# Mutating an antibody Fv against a DUF3817 protein

The binder covers a surface of helices and adjoining loops, where arginines mingle with aspartates and leucines, on a DUF3817 domain-containing protein from Actinomycetes. All structures here are predictions, and every outcome is computed from them rather than measured.

Target (possibly one domain of the protein): MNDPTLVARIFRVVAIAEAMSWTGLLVGMFVKWVLGTSEIGVQVFGPIHGALFVGYVLVTLWTARLFRWDLWTTAVGLLASIPPLTTIWFERHVARTGRLDADRVRQLAG

Starting Fv: VH: EVKLLESGPGLVQPSQTLSLTCTVSGFSLAFSGLSWVRQPPGKGLEWIAAINYDGDKDYNSALKSRLSINRDTSKSQVFLKMNSLQTEDTAIYFCTRGFDDNGMAYWGPGTMVTVSS VL: DIQMTQSPPSLSASLGDKVTITCQASQDILDRLAWYQQKPGKAPRQLIRYADELDLGTPSRFSGSGSGRDFSFSISNVASEDIASYYCLQTFLLYTFGAGTKLEIK

Co-folded model of the target and the binder:
Amino acid sequence: MNDPTLVARIFRVVAIAEAMSWTGLLVGMFVKWVLGTSEIGVQVFGPIHGALFVGYVLVTLWTARLFRWDLWTTAVGLLASIPPLTTIWFERHVARTGRLDADRVRQLAG
Amino acid sequence: EVKLLESGPGLVQPSQTLSLTCTVSGFSLAFSGLSWVRQPPGKGLEWIAAINYDGDKDYNSALKSRLSINRDTSKSQVFLKMNSLQTEDTAIYFCTRGFDDNGMAYWGPGTMVTVSS
Amino acid sequence: DIQMTQSPPSLSASLGDKVTITCQASQDILDRLAWYQQKPGKAPRQLIRYADELDLGTPSRFSGSGSGRDFSFSISNVASEDIASYYCLQTFLLYTFGAGTKLEIK
């Protein structure tokens, strides 16, 4: 599973999904602890966010190895999972700076 | 303080194998890539090989059949071997820290290798 | 493989002049280009990365520009310590140096 176009798409989707799960968790925490009306948001989005966090870390490491990111870029990508919504910024950053260029990866392989 | 130091035989005969060692300090090969660059006397720079922090190796396509790069991270050393030497391989050989698109900011002083009968 | 065409091969300038060196890549390399200075008998020194980002310690009179295939390097207010050979390096697909430009002061 080393098609660089597919891996880049997976990374972008997972980065967006991780950020959206953060939004769901934040809304759930607001409902639970500020409004006091329901815990369902935290109970649902807590596990979803945890799974997407792990998935994002693994996909980021896979993408970094395939696209030969330097360690700084890789570290920033992993750290982007911690603040809310930062994985979207990172996804746009690496796309804008040419770090998701599938044709480059194909030329390096062949 | 980042330092790189090349060591090699100085004089070798044609058809023999060149063995060069780069010894580094001030950084870890576990986190940095390293390249070899050569410069024939009075001529330009030519990148010849690199090894990254994860062990990935890359070679100049024109020289690839004759090159082998390896490392020993625990000794902070990178090794370059070049087979089937010819007089055209006479050059100063530099080791330098770099493997990625940041380029090569740290260089050793270079070691002269002369290929002559 | 990416080929780099560097011009001119040599250049003569007076102190205080502005000089410009160019490199052309055989394909689009985005901004993945670095510039090096090499004084006689010394190892090269990186001056610029990512086409226009000065490395730490590079004087501000040095500059770079360009993207894609066409790149320029300029020295404003040339000084005697700028006598050197200058090389571009593409960093997009492995590494390829340009042929170099020798700068002399007349």

Numbering is sequential along each chain. Each mutant is built on the best design so far, the incumbent, and compared with it. Mutations carry forward only when a mutant takes its place.

## Heavy Y53Q and D101T

Problem. Heavy Y53 rests against target L71, and heavy D101 sits near the like-charged target D70. What do glutamine and threonine do here?

Solution. The pair is predicted to be strongly deleterious, leaving no reliable binding mode. Losing the ring's cover over the leucine may outweigh any relief of repulsion.

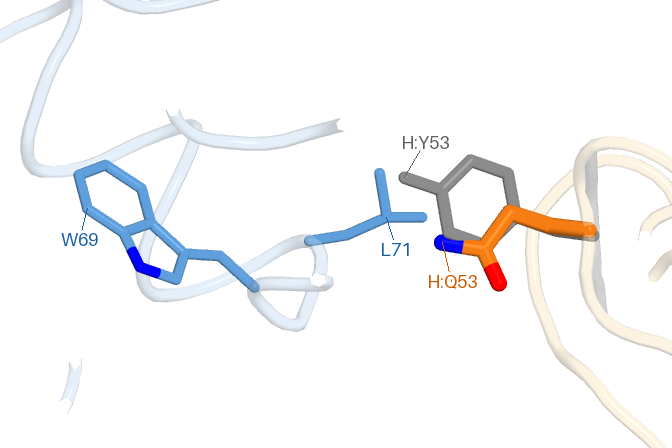
Heavy Y53Q, overlaid on the earlier pose, near target W69 and L71, with old side chains gray, new ones orange and target residues blue. Only one of the repeated predictions is pictured each time, with dashes for its possible hydrogen bonds; only those that persist from model to model count as bonds in the text.

## Light L30A and R32D

Problem. Light L30 grazes target G98. Light R32 hydrogen-bonds to the target T97 backbone but lies near target R99. How does trimming one and reversing the other's charge fare?

Solution. A strongly deleterious effect is predicted, and the Fv finds no dependable placement. Aspartate cannot donate a hydrogen bond as arginine does, which may matter more than its charge.

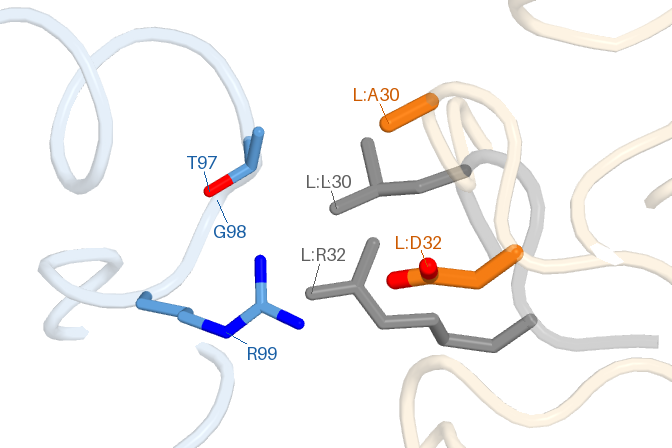
Light R32D and L30A beside target T97, G98 and R99.

## Heavy Y53K and light Y50K

Problem. Heavy Y53 contacts target L71, while light Y50 hydrogen-bonds to target R99. What follows when both become lysine?

Solution. The mutant is predicted to be deleterious. The pose changes: heavy K53 hydrogen-bonds to the backbone at target A109 and G110, and light K50 has no lasting partner. Repulsion between light K50 and target R99 could drive the move.

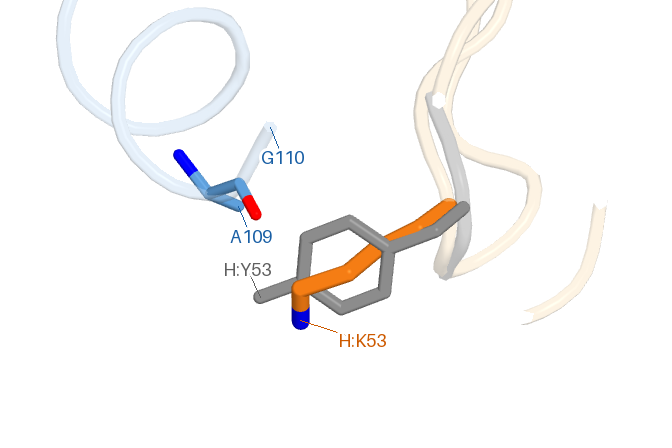
Heavy Y53K near target A109 and G110, with the old binder overlaid on the new pose.

## Light R32N and L93Y

Problem. Light R32 bonds to the target T97 backbone, and light L93 nestles against target R104, Q107 and L108. How do a short amide and an aromatic ring compare?

Solution. Together they are predicted to be strongly deleterious, with no trustworthy pose. Asparagine may fall short of the backbone, or tyrosine may crowd the helix.

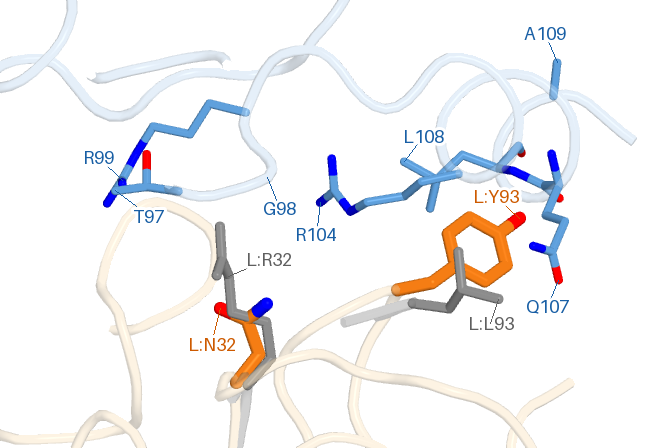
Light L93Y and R32N, overlaid on the earlier pose, near target T97, R99, R104, Q107 and L108.

## Heavy Y53G and D101E

Problem. Heavy Y53 covers target L71, and heavy D101 neighbours target D70. What comes of deleting one side chain and lengthening the other?

Solution. The prediction is strongly deleterious, and the docking becomes uncertain. Glycine offers the leucine no side chain, while glutamate retains the charge that may repel target D70.

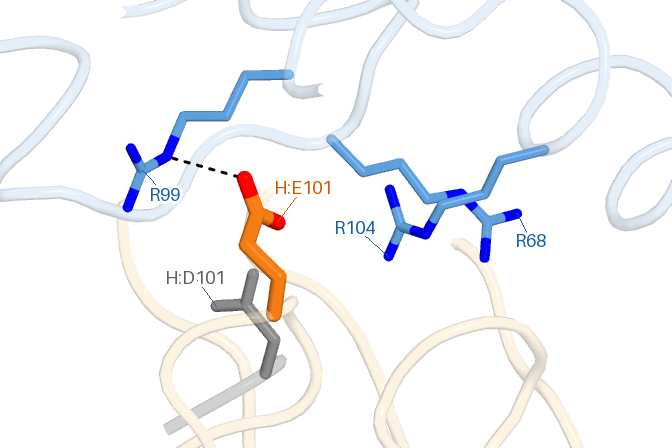
Heavy D101E with target R68, R99 and R104.

## Heavy Y53I and light L30H

Problem. Heavy Y53 leans on target L71, and light L30 just reaches target G98. What do isoleucine and histidine change?

Solution. The pair is predicted to be neutral, so the incumbent stays. Heavy I53 keeps the leucine contact and light H30 lies against target G98. Light F92 gains contact with target D101, while light L93 loses target R104. Heavy position 53 apparently need not be aromatic.

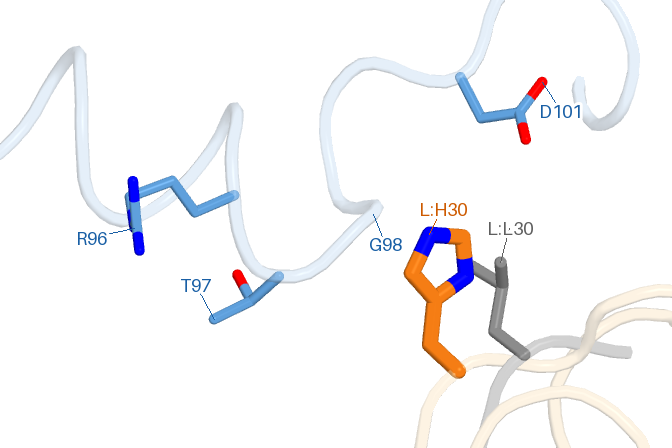
Light H30, from L30H, with target R96, T97, G98 and D101.

## Light L30N and L93D

Problem. Light L30 skims target G98, and light L93 touches target R104, Q107 and L108. What happens when both turn polar?

Solution. These mutations are predicted to be strongly deleterious, and no convincing complex forms. Despite the nearby arginine, burying aspartate where leucine sat is probably costly.

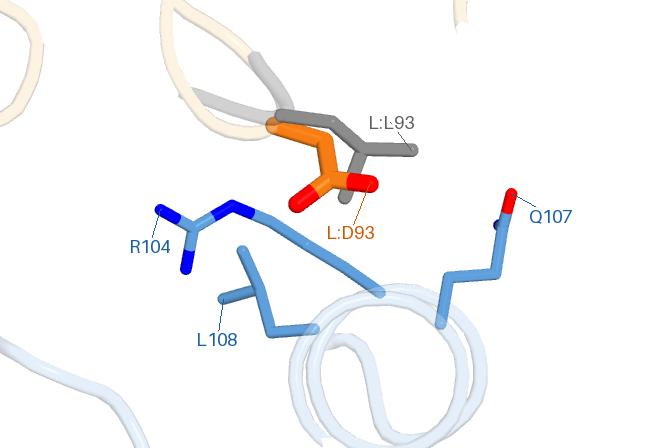
Light L93D, overlaid on the earlier pose, beside target R104, Q107 and L108.

## Heavy F99I and light L93G

Problem. Heavy F99 brushes target R68, while light L93 fits against target R104, Q107 and L108. What is the effect of shrinking both?

Solution. Shrinking them is predicted to be strongly deleterious, leaving the pose unresolved. Glycine plausibly opens a gap against the helix, though heavy F99 might also support its own loop.

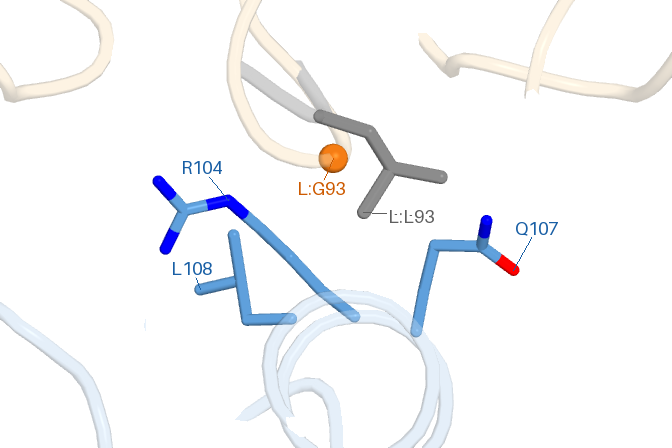
Light L93G beside target R104, Q107 and L108.

## Heavy Y53K and light F92Y

Problem. Heavy Y53 meets target L71. Light F92 lies against target R104 and hydrogen-bonds to it through its own backbone. How do a lysine and an added hydroxyl fare?

Solution. The mutant is predicted to be beneficial and becomes the incumbent. Heavy K53 hydrogen-bonds to the target W69 backbone and touches target D70 and L71. Light Y92 keeps its hold on target R104 and adds a hydrogen bond to target D101.

Nearby, heavy D56 gains a salt bridge to target R68, heavy D54 trades its bridge to target R65 for simple contact, and light L93 loses target R104. Both new side chains seem to add polar bonds while preserving packing, so neither can claim sole credit.

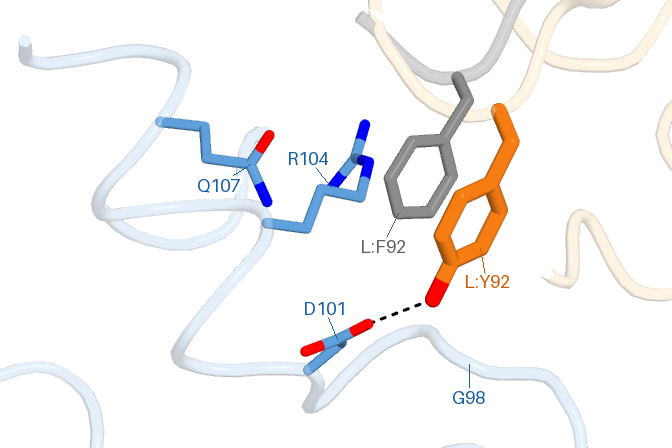
Light F92Y with target G98, D101, R104 and Q107.

## Light L30Y and L93I

Problem. In the new incumbent, light L30 grazes target T97 and G98, and light L93 contacts target Q107 and L108. What do a ring and an earlier branch point bring?

Solution. A beneficial effect is predicted, and both mutations carry forward. Light Y30 settles onto target T97 and G98, light I93 meets target R104 and Q107, and light Y92 gains a hydrogen bond to the target G98 backbone. A closer fit probably explains the gain, since a flat ring can lie snugly over glycine.

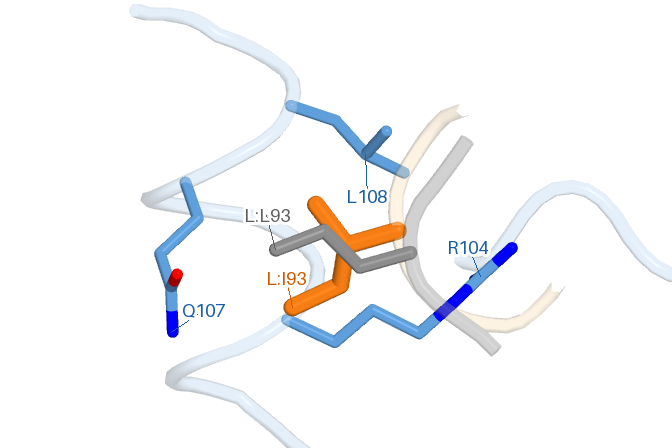
Light L93I with target R104, Q107 and L108.

## Heavy D101Q and light I93L

Problem. Heavy D101 now forms a salt bridge with target R99, and light I93 contacts target R104 and Q107. What if the acid becomes an amide and leucine returns?

Solution. This is predicted to be strongly deleterious, with no credible pose. Leucine served in earlier incumbents, so suspicion falls on the lost salt bridge, though neither mutation is tested alone.

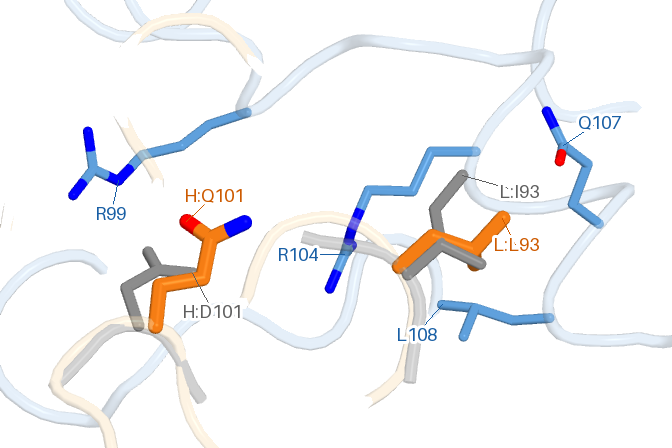
Light I93L and heavy D101Q, overlaid on the earlier pose, near target R99, R104, Q107 and L108.

## Heavy D100Q and light Y92I

Problem. Heavy D100 sits near the like-charged target D70. Light Y92 hydrogen-bonds to target G98, D101 and R104. How do glutamine and isoleucine perform?

Solution. They are predicted to be strongly deleterious. Light I92 retains target R104 but loses the other bonds, and heavy D101 now lies near target D70. New hydrogen bonds, from heavy Q100 to target R104 and light Y30 to target D101, apparently cannot compensate.

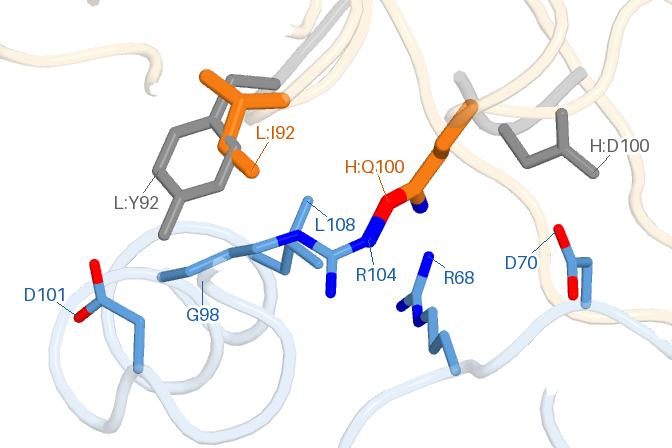
Light Y92I and heavy D100Q with target R68, D70, G98, D101 and R104.

## Heavy D54N and light I93M

Problem. Heavy D54 rests on target R65, and light I93 on target R104 and Q107. What do an uncharged amide and an unbranched chain do?

Solution. The combination is predicted to be deleterious. Heavy N54 still touches target R65, but light M93 keeps only target Q107. Weaker attraction to one arginine and lost packing against the other may both contribute.

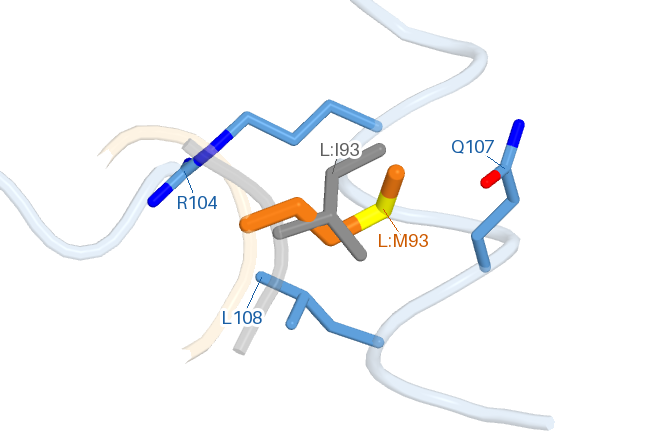
Light I93M beside target R104, Q107 and L108.

## Heavy D56E and light Y30S

Problem. Heavy D56 forms salt bridges with target R65 and R68, while light Y30 covers target T97 and G98. What results from a longer acid and a smaller alcohol?

Solution. The result is predicted to be strongly deleterious, and the Fv has no assured position. Glutamate may overshoot the arginines, and serine probably leaves the loop uncovered.

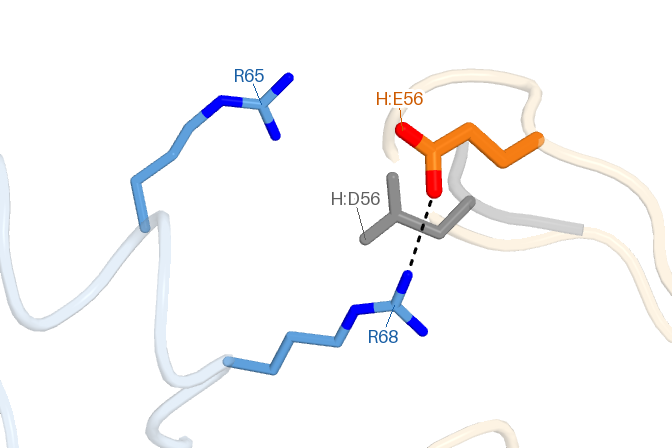
Heavy D56E with target R65 and R68.

## Heavy D101T and light I93L

Problem. Heavy D101 pairs with target R99, and light I93 adjoins target R104 and Q107. How does threonine fare alongside the original leucine?

Solution. Here the prediction is strongly deleterious, without a reliable pose. Threonine, glutamine and even glutamate at heavy 101 have all accompanied large losses, suggesting that aspartate's length matters as well as its charge. Each came with another mutation, however.

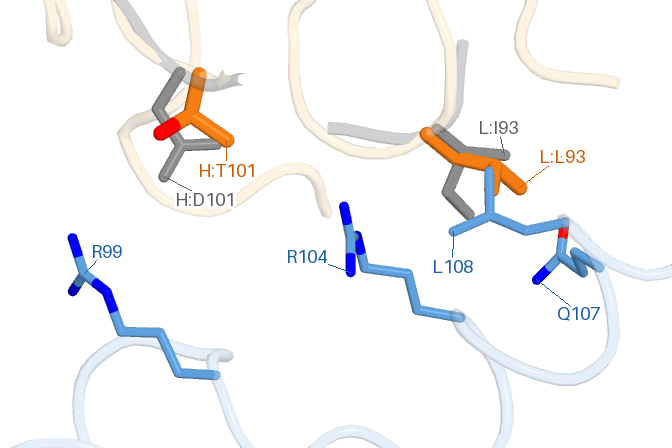
Light I93L and heavy D101T, overlaid on the earlier pose, near target R99, R104, Q107 and L108.

## Heavy N52W and N102Y

Problem. Heavy N52 only brushes target R68, and heavy N102 has no persistent partner in the incumbent. What happens when both become aromatic?

Solution. The aromatics are predicted to be strongly deleterious, and no clear binding mode emerges. The old contacts do not explain this, though the rings may simply lack room.

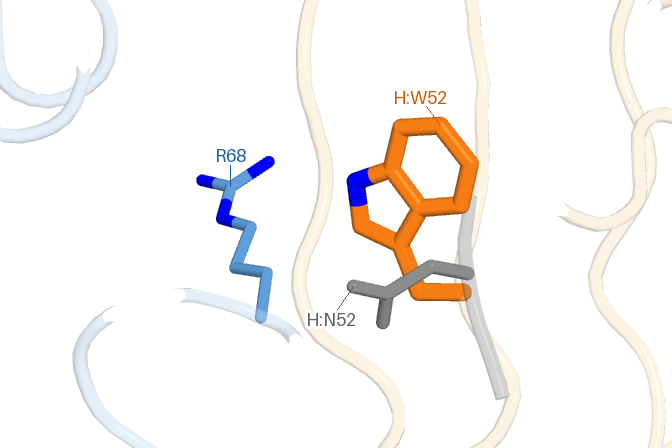
Heavy N52W, overlaid on the earlier pose, beside target R68.

## Heavy D100N and light I93D

Problem. Heavy D100 lies close to target D70, and light I93 touches target R104 and Q107. What is the effect of removing one negative charge and adding another?

Solution. The exchange is predicted to be strongly deleterious, leaving the complex ill-defined. As before, aspartate probably suits light position 93 poorly, which could mask any relief near target D70.

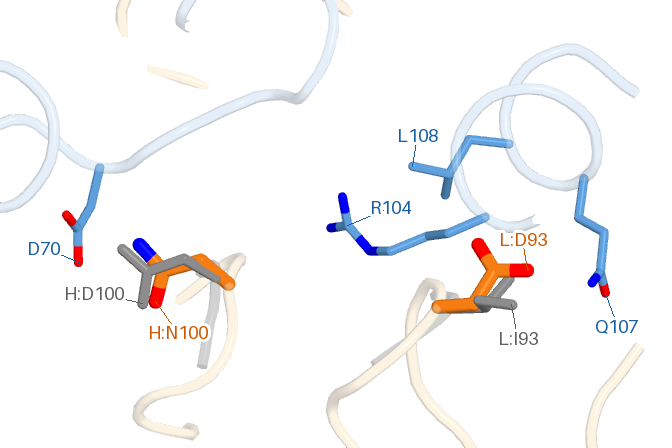
Heavy D100N and light I93D, overlaid on the earlier pose, near target D70, R104, Q107 and L108.

## Heavy N52S and light L94Y

Problem. Heavy N52 skims target R68, and light L94 sits against target L108. How do serine and tyrosine compare?

Solution. This mutant is predicted to be deleterious. Heavy S52 has no lasting contact, yet light Y94 keeps target L108 and hydrogen-bonds to its backbone, and heavy F99 closes on target R68. These contacts leave the decline unexplained.

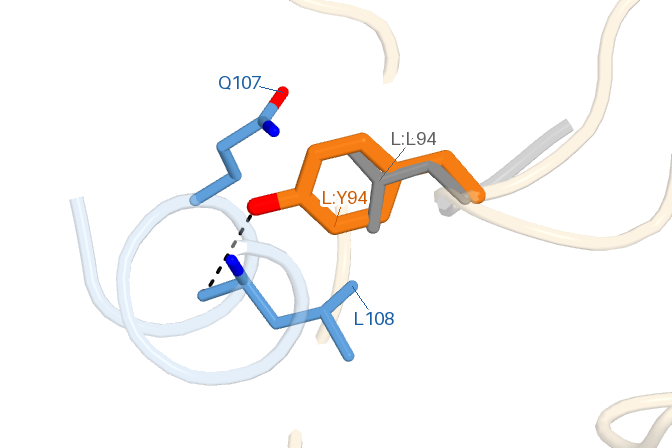
Light L94Y with target Q107 and L108.

## The final design

The best design carries heavy Y53K with light L30Y, F92Y and L93I. It is predicted to be far better than the start, with an interface modelled at moderate confidence.

Final Fv: VH: EVKLLESGPGLVQPSQTLSLTCTVSGFSLAFSGLSWVRQPPGKGLEWIAAINKDGDKDYNSALKSRLSINRDTSKSQVFLKMNSLQTEDTAIYFCTRGFDDNGMAYWGPGTMVTVSS VL: DIQMTQSPPSLSASLGDKVTITCQASQDIYDRLAWYQQKPGKAPRQLIRYADELDLGTPSRFSGSGSGRDFSFSISNVASEDIASYYCLQTYILYTFGAGTKLEIK

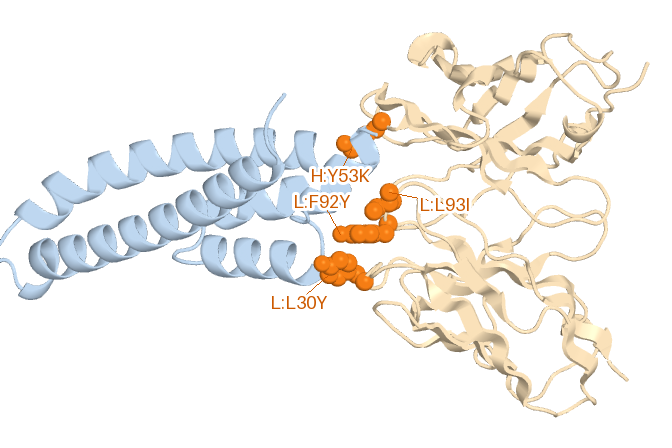
The whole final complex, with the target pale blue, the binder pale orange and side chains that differ from the start as orange spheres.

## What this target wants

On the heavy chain, the predictions favor aspartates facing arginines: D54, D56 and D58 at target R65 and R68, and D101 at target R99. Heavy F31 and position 53 cover target L71, where lysine can also bond to the target W69 backbone.

On the light chain, they favor tyrosine at 30 over target T97 and G98, arginine at 32 for the target T97 backbone, and tyrosine at 92 linking target G98, D101 and R104. Branched hydrophobic side chains suit light 93 and 94, against target R104, Q107 and L108.

They disfavor aspartate, glycine or tyrosine at light 93, small residues at light 30, lysine at light 50, and replacing the heavy aspartates, even to relieve apparent repulsion. Because every mutant pairs two mutations, these preferences for individual positions remain inferences.